Mutations in a minibinder designed against a HicB family antitoxin

The target was a toxin-antitoxin system HicB family antitoxin from a Verrucomicrobiales bacterium, or possibly one domain of it.

Target sequence: MKKTELKAKAARYVKIVEWSDEDRCFVGTCPGLMFGGVHGTDEAKVYAELCQATEEVISLMESEGHRLPPGTAKPSYSGKVLLRLEPAVHQRLALQAQGNGESLNAFLTRKLVAG

Starting minibinder sequence: MSVLEEVRERLKNAKYVIIQYLEDDTLDLIVDGKKYTIKASDEEIKEILKEFAKEFVGASSLKELADGGKIGVVLLSRKR

All structures and binding outcomes reported here were predicted by computer rather than measured.

The first mutant changed binder lysine 35 to glutamine. Lys35, on the third strand, had formed a salt bridge with target Glu64. Introducing the mutation left predicted affinity about the same, and the starting design was retained. Gln35 packed against target Leu60 instead, which may have offset the lost charge pair.

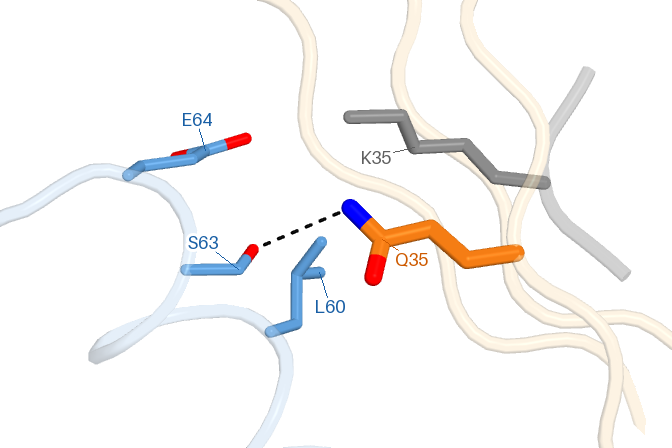
Binder lysine 35 to glutamine near target Leu60, Ser63 and Glu64, with the old side chain in gray, the new one in orange and target residues in blue. These views use one predicted model apiece and draw its polar contacts as dashes; a bond that most other predictions lack is treated as absent in the text.

The next mutant combined valine 73 to serine with arginine 78 to asparagine, both in binder loops. Val73 had packed against target Met34, Val57 and Met61, and the backbones of Val73 and Arg78 had hydrogen-bonded to target Phe35 and His39, respectively. The pair was expected to leave binding essentially unchanged and was not kept. Ser73 lost the hydrophobic packing, while binder Leu22 reached target His66. Both backbone bonds survived, which may explain the tolerance.

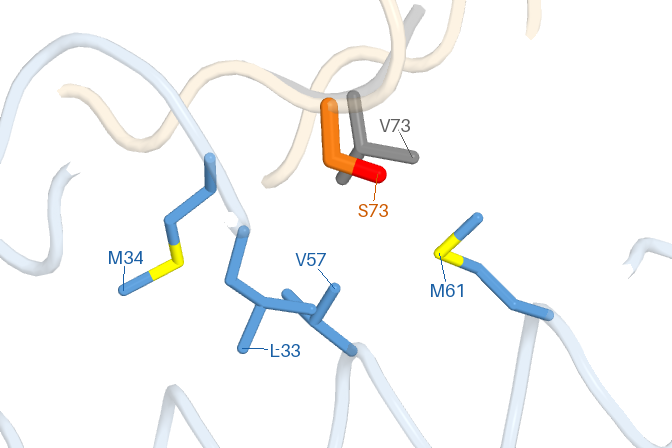
Binder valine 73 to serine, with target Leu33, Met34, Val57 and Met61.

Tyrosine 16 to threonine was tested together with lysine 35 to tyrosine. Binder Tyr16, on the first strand, had rested against target Val38, Ala53 and Glu56 and hydrogen-bonded to Glu56, while binder Lys35 had paired with target Glu64. The predicted binding outlook was strongly negative, and the mutant was discarded. No reliable complex emerged. Threonine probably lacked the reach of the aromatic ring, but the two mutations' effects could not be separated.

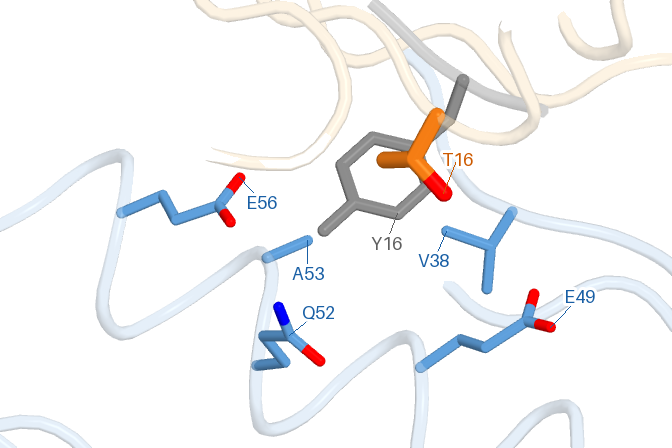
Binder tyrosine 16 to threonine, with target Val38, Glu49, Gln52, Ala53 and Glu56.

Glutamine 20 to valine altered a first-strand binder residue that had touched target Leu60. When introduced, it impaired predicted binding and was dropped. The binder could not be placed with confidence. A nonpolar side chain may have been a poor match for a position that also lay near target Glu64 and His66.

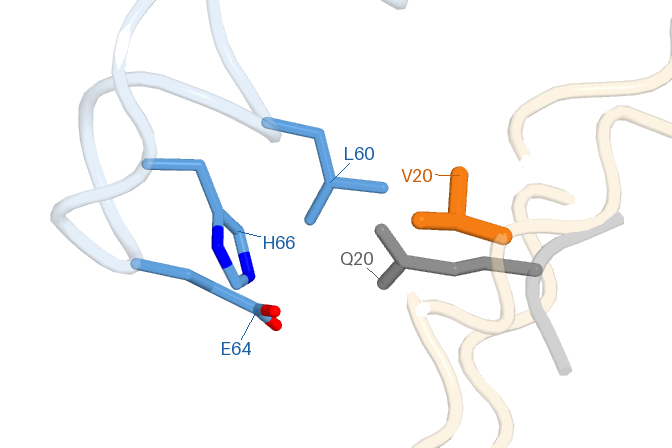
Binder glutamine 20 to valine, with target Leu60, Glu64 and His66.

Aspartate 28 to glutamate lengthened an acidic residue on the binder's second strand, close to the similarly charged target Glu64. It appeared inconsequential for modelled binding and was not adopted. Binder Ile18 gained contact with target Ala53, but Glu28 remained near Glu64, so any repulsion presumably persisted.

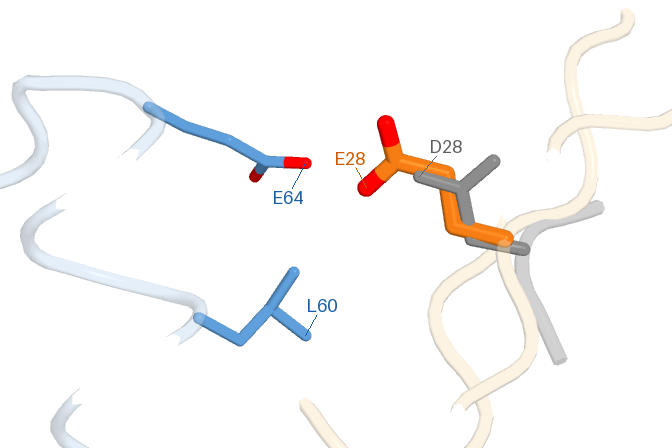
Binder aspartate 28 to glutamate, with target Leu60 and Glu64.

Tyrosine 16 to leucine replaced the binder ring that had covered target Val38 and Ala53 and hydrogen-bonded to Glu56. Introducing it decreased predicted affinity, so Tyr16 stayed. The binding mode became uncertain. Like threonine, leucine lacks both the ring and its distant hydroxyl, suggesting that hydrophobicity alone was insufficient here.

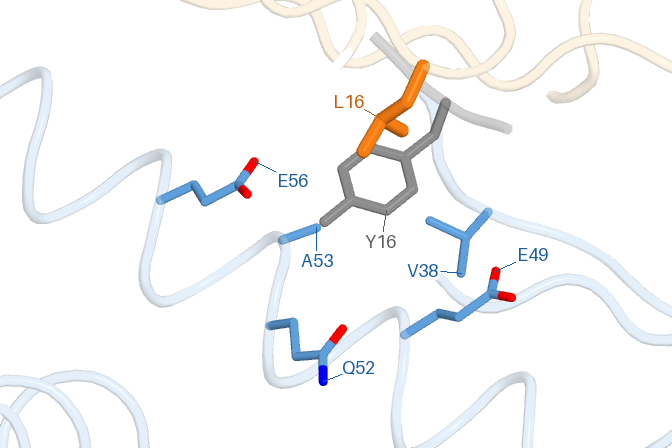
Binder tyrosine 16 to leucine, with target Val38, Glu49, Gln52, Ala53 and Glu56.

Isoleucine 18 to valine shortened a first-strand binder residue that had packed against Glu56 and Val57 on the target helix. The mutation was expected to weaken binding and was set aside. Although no dependable structure was obtained, the result suggested that this packing was sensitive to the loss of even one carbon.

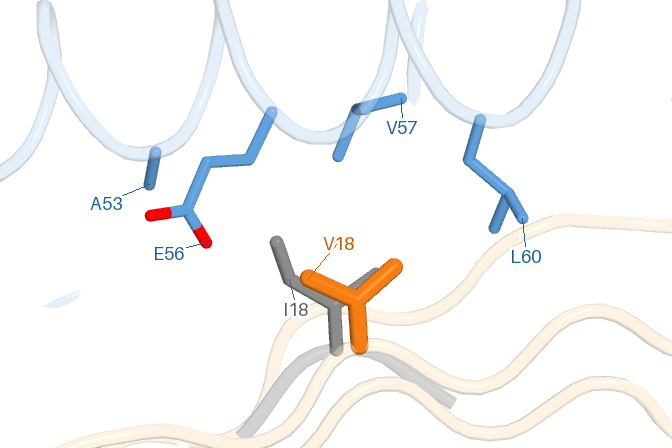
Binder isoleucine 18 to valine, with target Ala53, Glu56, Val57 and Leu60.

Glutamine 20 to leucine again replaced the binder amide lying against target Leu60. The computed binding outlook was negative, and Gln20 was retained. The position of the binder was unresolved. Because leucine is nearer to glutamine in size than valine is, lost polarity seemed the likelier explanation for both results.

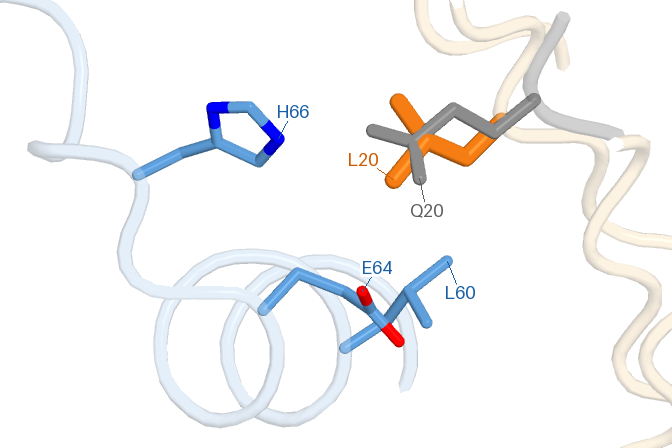
Binder glutamine 20 to leucine, with target Leu60, Glu64 and His66.

Serine 77 to glutamate lay on the binder's fourth strand. Ser77 had shared a backbone hydrogen bond with target Gly37, touched Val38, and hydrogen-bonded to both the backbone and side chain of His39. Once introduced, the mutation impaired modelled binding and was rejected. No well-defined complex resulted. Glutamate was probably too long for this close fit, and its charge may have been unwelcome near target Glu49.

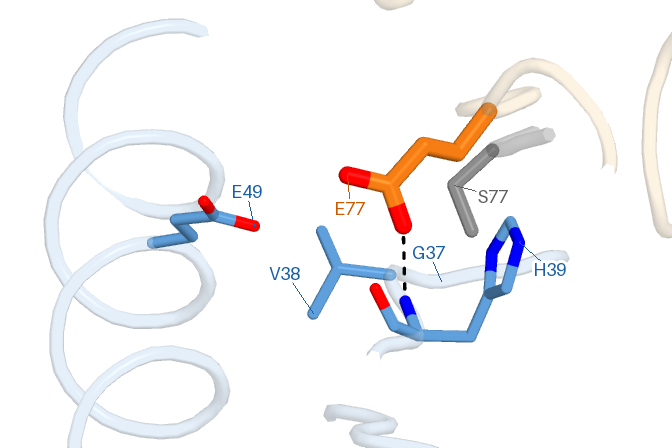
Binder serine 77 to glutamate, with target Gly37, Val38, His39 and Glu49.

Isoleucine 18 to asparagine was combined with lysine 79 to threonine. Binder Ile18 had contacted target Glu56 and Val57, whereas the binder's loop residue Lys79 had only grazed target His39. Together they appeared highly unfavorable to predicted binding, and neither was kept. The interface could not be modelled reliably. Lost nonpolar bulk at position 18 would fit the valine result, although a contribution from Thr79 could not be excluded.

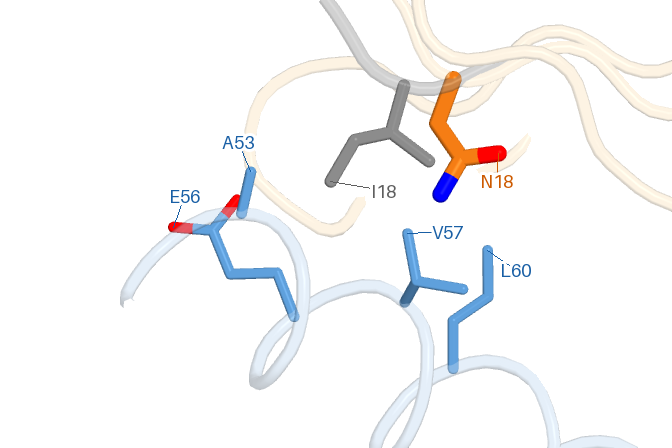
Binder isoleucine 18 to asparagine, with target Ala53, Glu56, Val57 and Leu60.

Leucine 75 to glutamate affected the binder's fourth strand. Leu75 had nestled among target Met34, Gly37, Val38 and Ala53, with backbone hydrogen bonds to Phe35 and Gly37. Introducing the mutation sharply decreased predicted affinity, and the starting design remained the best design so far. No trustworthy binding mode was found, probably because burying a carboxylate among nonpolar residues is costly.

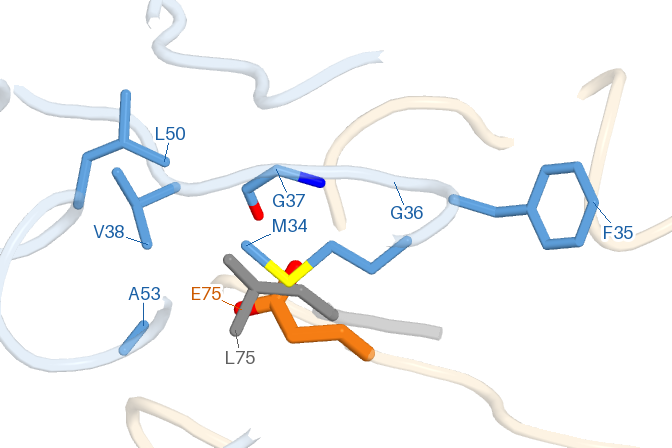
Binder leucine 75 to glutamate, overlaid on the earlier design's pose, with target Met34, Phe35, Gly36, Gly37, Val38, Leu50 and Ala53.

Lysine 35 to glutamine was then paired with glycine 58 to threonine. Binder Lys35 had made the salt bridge to target Glu64, and Gly58, in a binder loop, had no consistent target contact. The pair was expected to strengthen binding, and this mutant became the best design so far. Gln35 packed against target Leu60 and hydrogen-bonded to Ser63, while Thr58 made no lasting contact. Binder Ile18, Asp28 and Ile30 gained packing on target Ala53, Leu60 and Glu56, respectively, and binder Gln20 largely released Leu60. The fit along the target helix may have improved, but Gln35 alone had been neutral, and neither mutation could be credited individually.

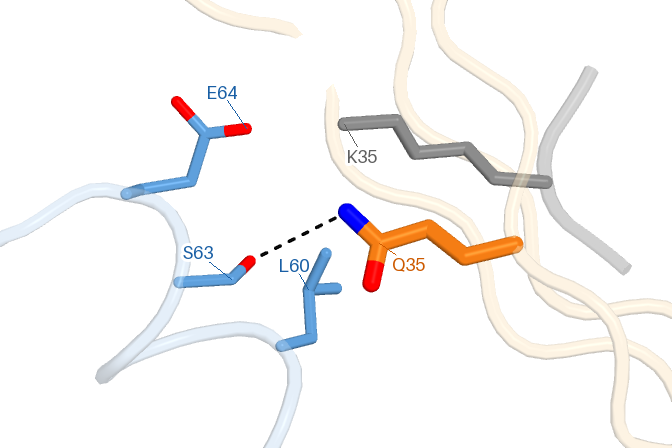
Binder lysine 35 to glutamine, with target Leu60, Ser63 and Glu64.

Glutamine 20 to histidine was made in this background, where binder Gln20 only brushed target Leu60 and His66. The predicted binding outlook was positive, and the mutation was carried forward. His20 hydrogen-bonded to and packed against target Glu64, which binder Leu22 also reached, while binder Ile18 lost target Ala53. The polar ring apparently offered the carboxylate a partner that valine and leucine could not, although those had been tested in the starting design.

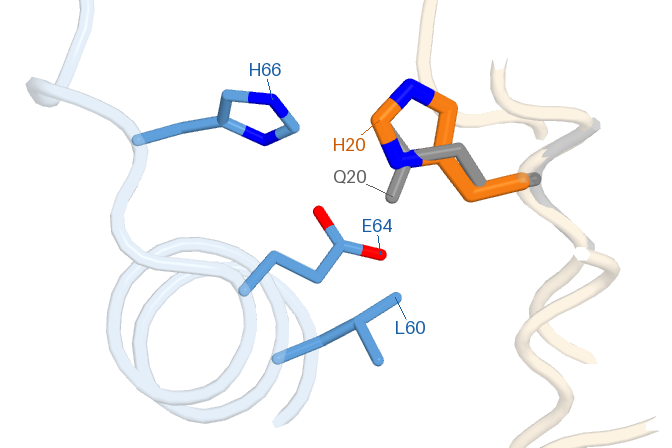
Binder glutamine 20 to histidine, with target Leu60, Glu64 and His66.

Leucine 75 to aspartate revisited the binder residue seated among target Met34, Gly37, Val38 and Ala53. When introduced, it impaired predicted binding and was not kept. The binder shifted, leaving Asp75 against target Val38 and His39, hydrogen-bonded to the latter and without its backbone bonds to Phe35 and Gly37. Binder Ile71 bonded to the target Phe35 backbone and took over Val57 and Met61 from binder Val73, while binder Leu22 lost target Glu64. As with glutamate, the nonpolar site seemed unable to accommodate a charge.

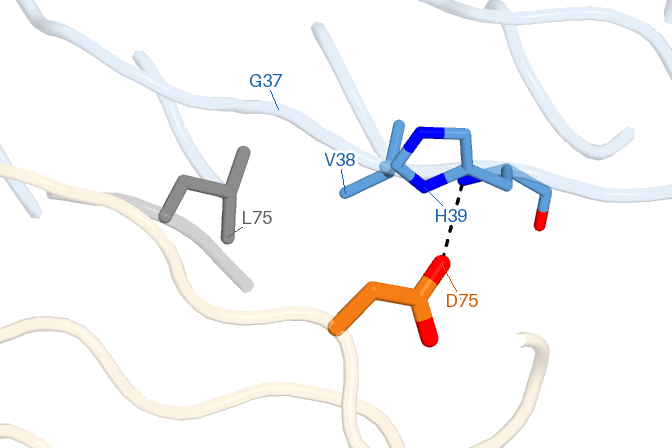
Binder leucine 75 to aspartate, with the old binder overlaid on the new pose and target Gly37, Val38 and His39 drawn.

Isoleucine 71 to glutamate changed a binder loop residue with no persistent target contact in the best design so far. It appeared favorable to predicted binding and was adopted. Glu71 also stayed clear of the target, although binder Leu62 gained packing on target Gly37. The contacts did not clearly explain the gain, which may have been indirect.

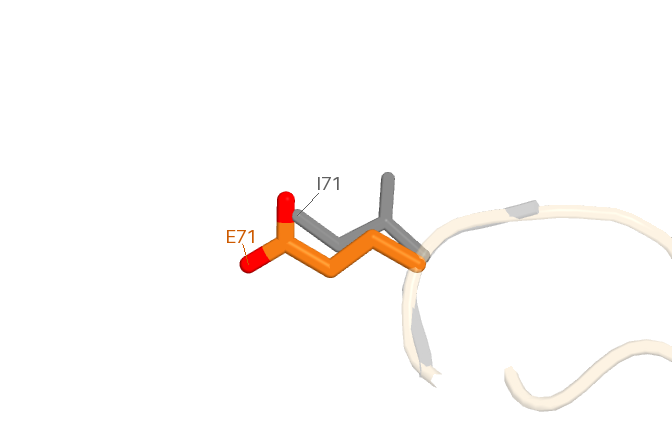
Binder isoleucine 71 to glutamate, with no target residue near enough to be drawn.

Valine 73 to proline replaced a binder residue that had packed against target Met34, Val57, Leu60 and Met61 and bonded to the Phe35 backbone. Introducing it left predicted affinity about the same, so Val73 was retained. Pro73 preserved the backbone bond and the contacts with Val57 and Met61. As with serine, the main-chain interaction seemed to matter more than complete side-chain packing.

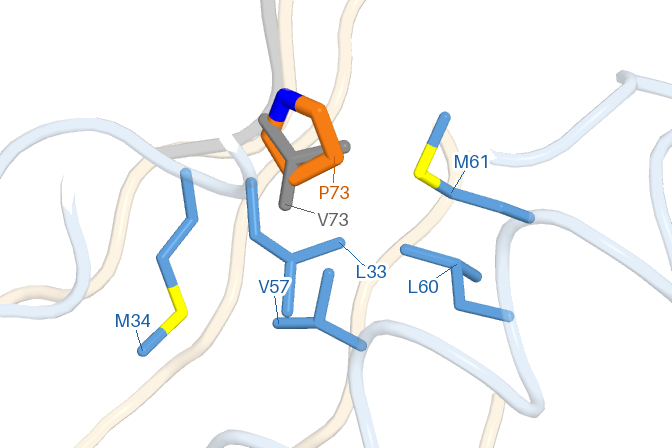
Binder valine 73 to proline, with target Leu33, Met34, Val57, Leu60 and Met61.

Threonine 58 to glycine reversed an earlier binder mutation. By this stage, Thr58 packed against and hydrogen-bonded to target His39. The reversal was expected to leave binding essentially unchanged, and Thr58 stayed. Gly58 made no regular contact, and binder Tyr16, Ala59 and Leu62 lost target Val38, Asp23 and Gly37, respectively. New packing of binder Val57 on target His39, and of binder His20 on target Met61 and His66, may have compensated.

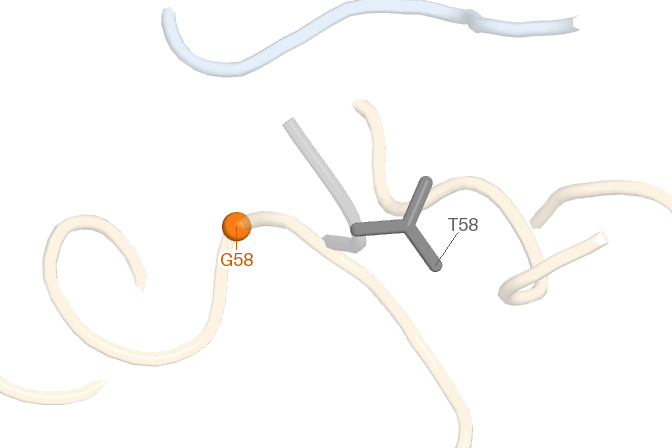
Binder threonine 58 to glycine, with the old binder overlaid on the new pose and no target residue near enough to be drawn.

The best design overall carried glutamine 20 to histidine, lysine 35 to glutamine, glycine 58 to threonine and isoleucine 71 to glutamate. Its interface was modelled with confidence, and its predicted binding was far better than that of the starting design.

Final minibinder sequence: MSVLEEVRERLKNAKYVIIHYLEDDTLDLIVDGKQYTIKASDEEIKEILKEFAKEFVTASSLKELADGGKEGVVLLSRKR

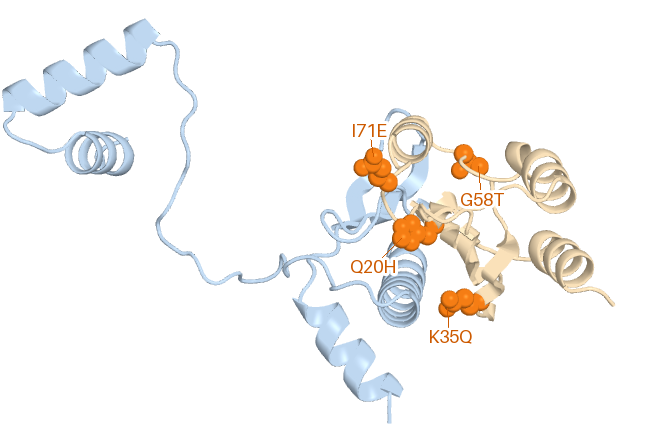
The whole final complex, with the target in pale blue, the binder in pale orange and side chains differing from the start as orange spheres.

The predictions favored a binder that engaged both the target's Met34 to His39 segment and the adjacent helix. Along the segment, they favored backbone pairing with target Phe35 and Gly37, a hydrophobic leucine at binder position 75, and a small hydrogen-bonding serine at 77 facing target His39. Along the helix, they favored binder Tyr16 against target Ala53 and Glu56, the full bulk of binder Ile18 against target Val57, and polar binder His20 beside target Glu64. Binder Gln35 suited target Leu60 and Ser63 but helped only in combination, and glutamate was preferred at binder position 71 despite making no direct contact. Binder positions 28, 58, 73 and 78 tolerated the substitutions tested. The changes to avoid, according to the predictions, were acidic side chains at binder positions 75 and 77, smaller ones at 16 and 18, and aliphatic ones at 20.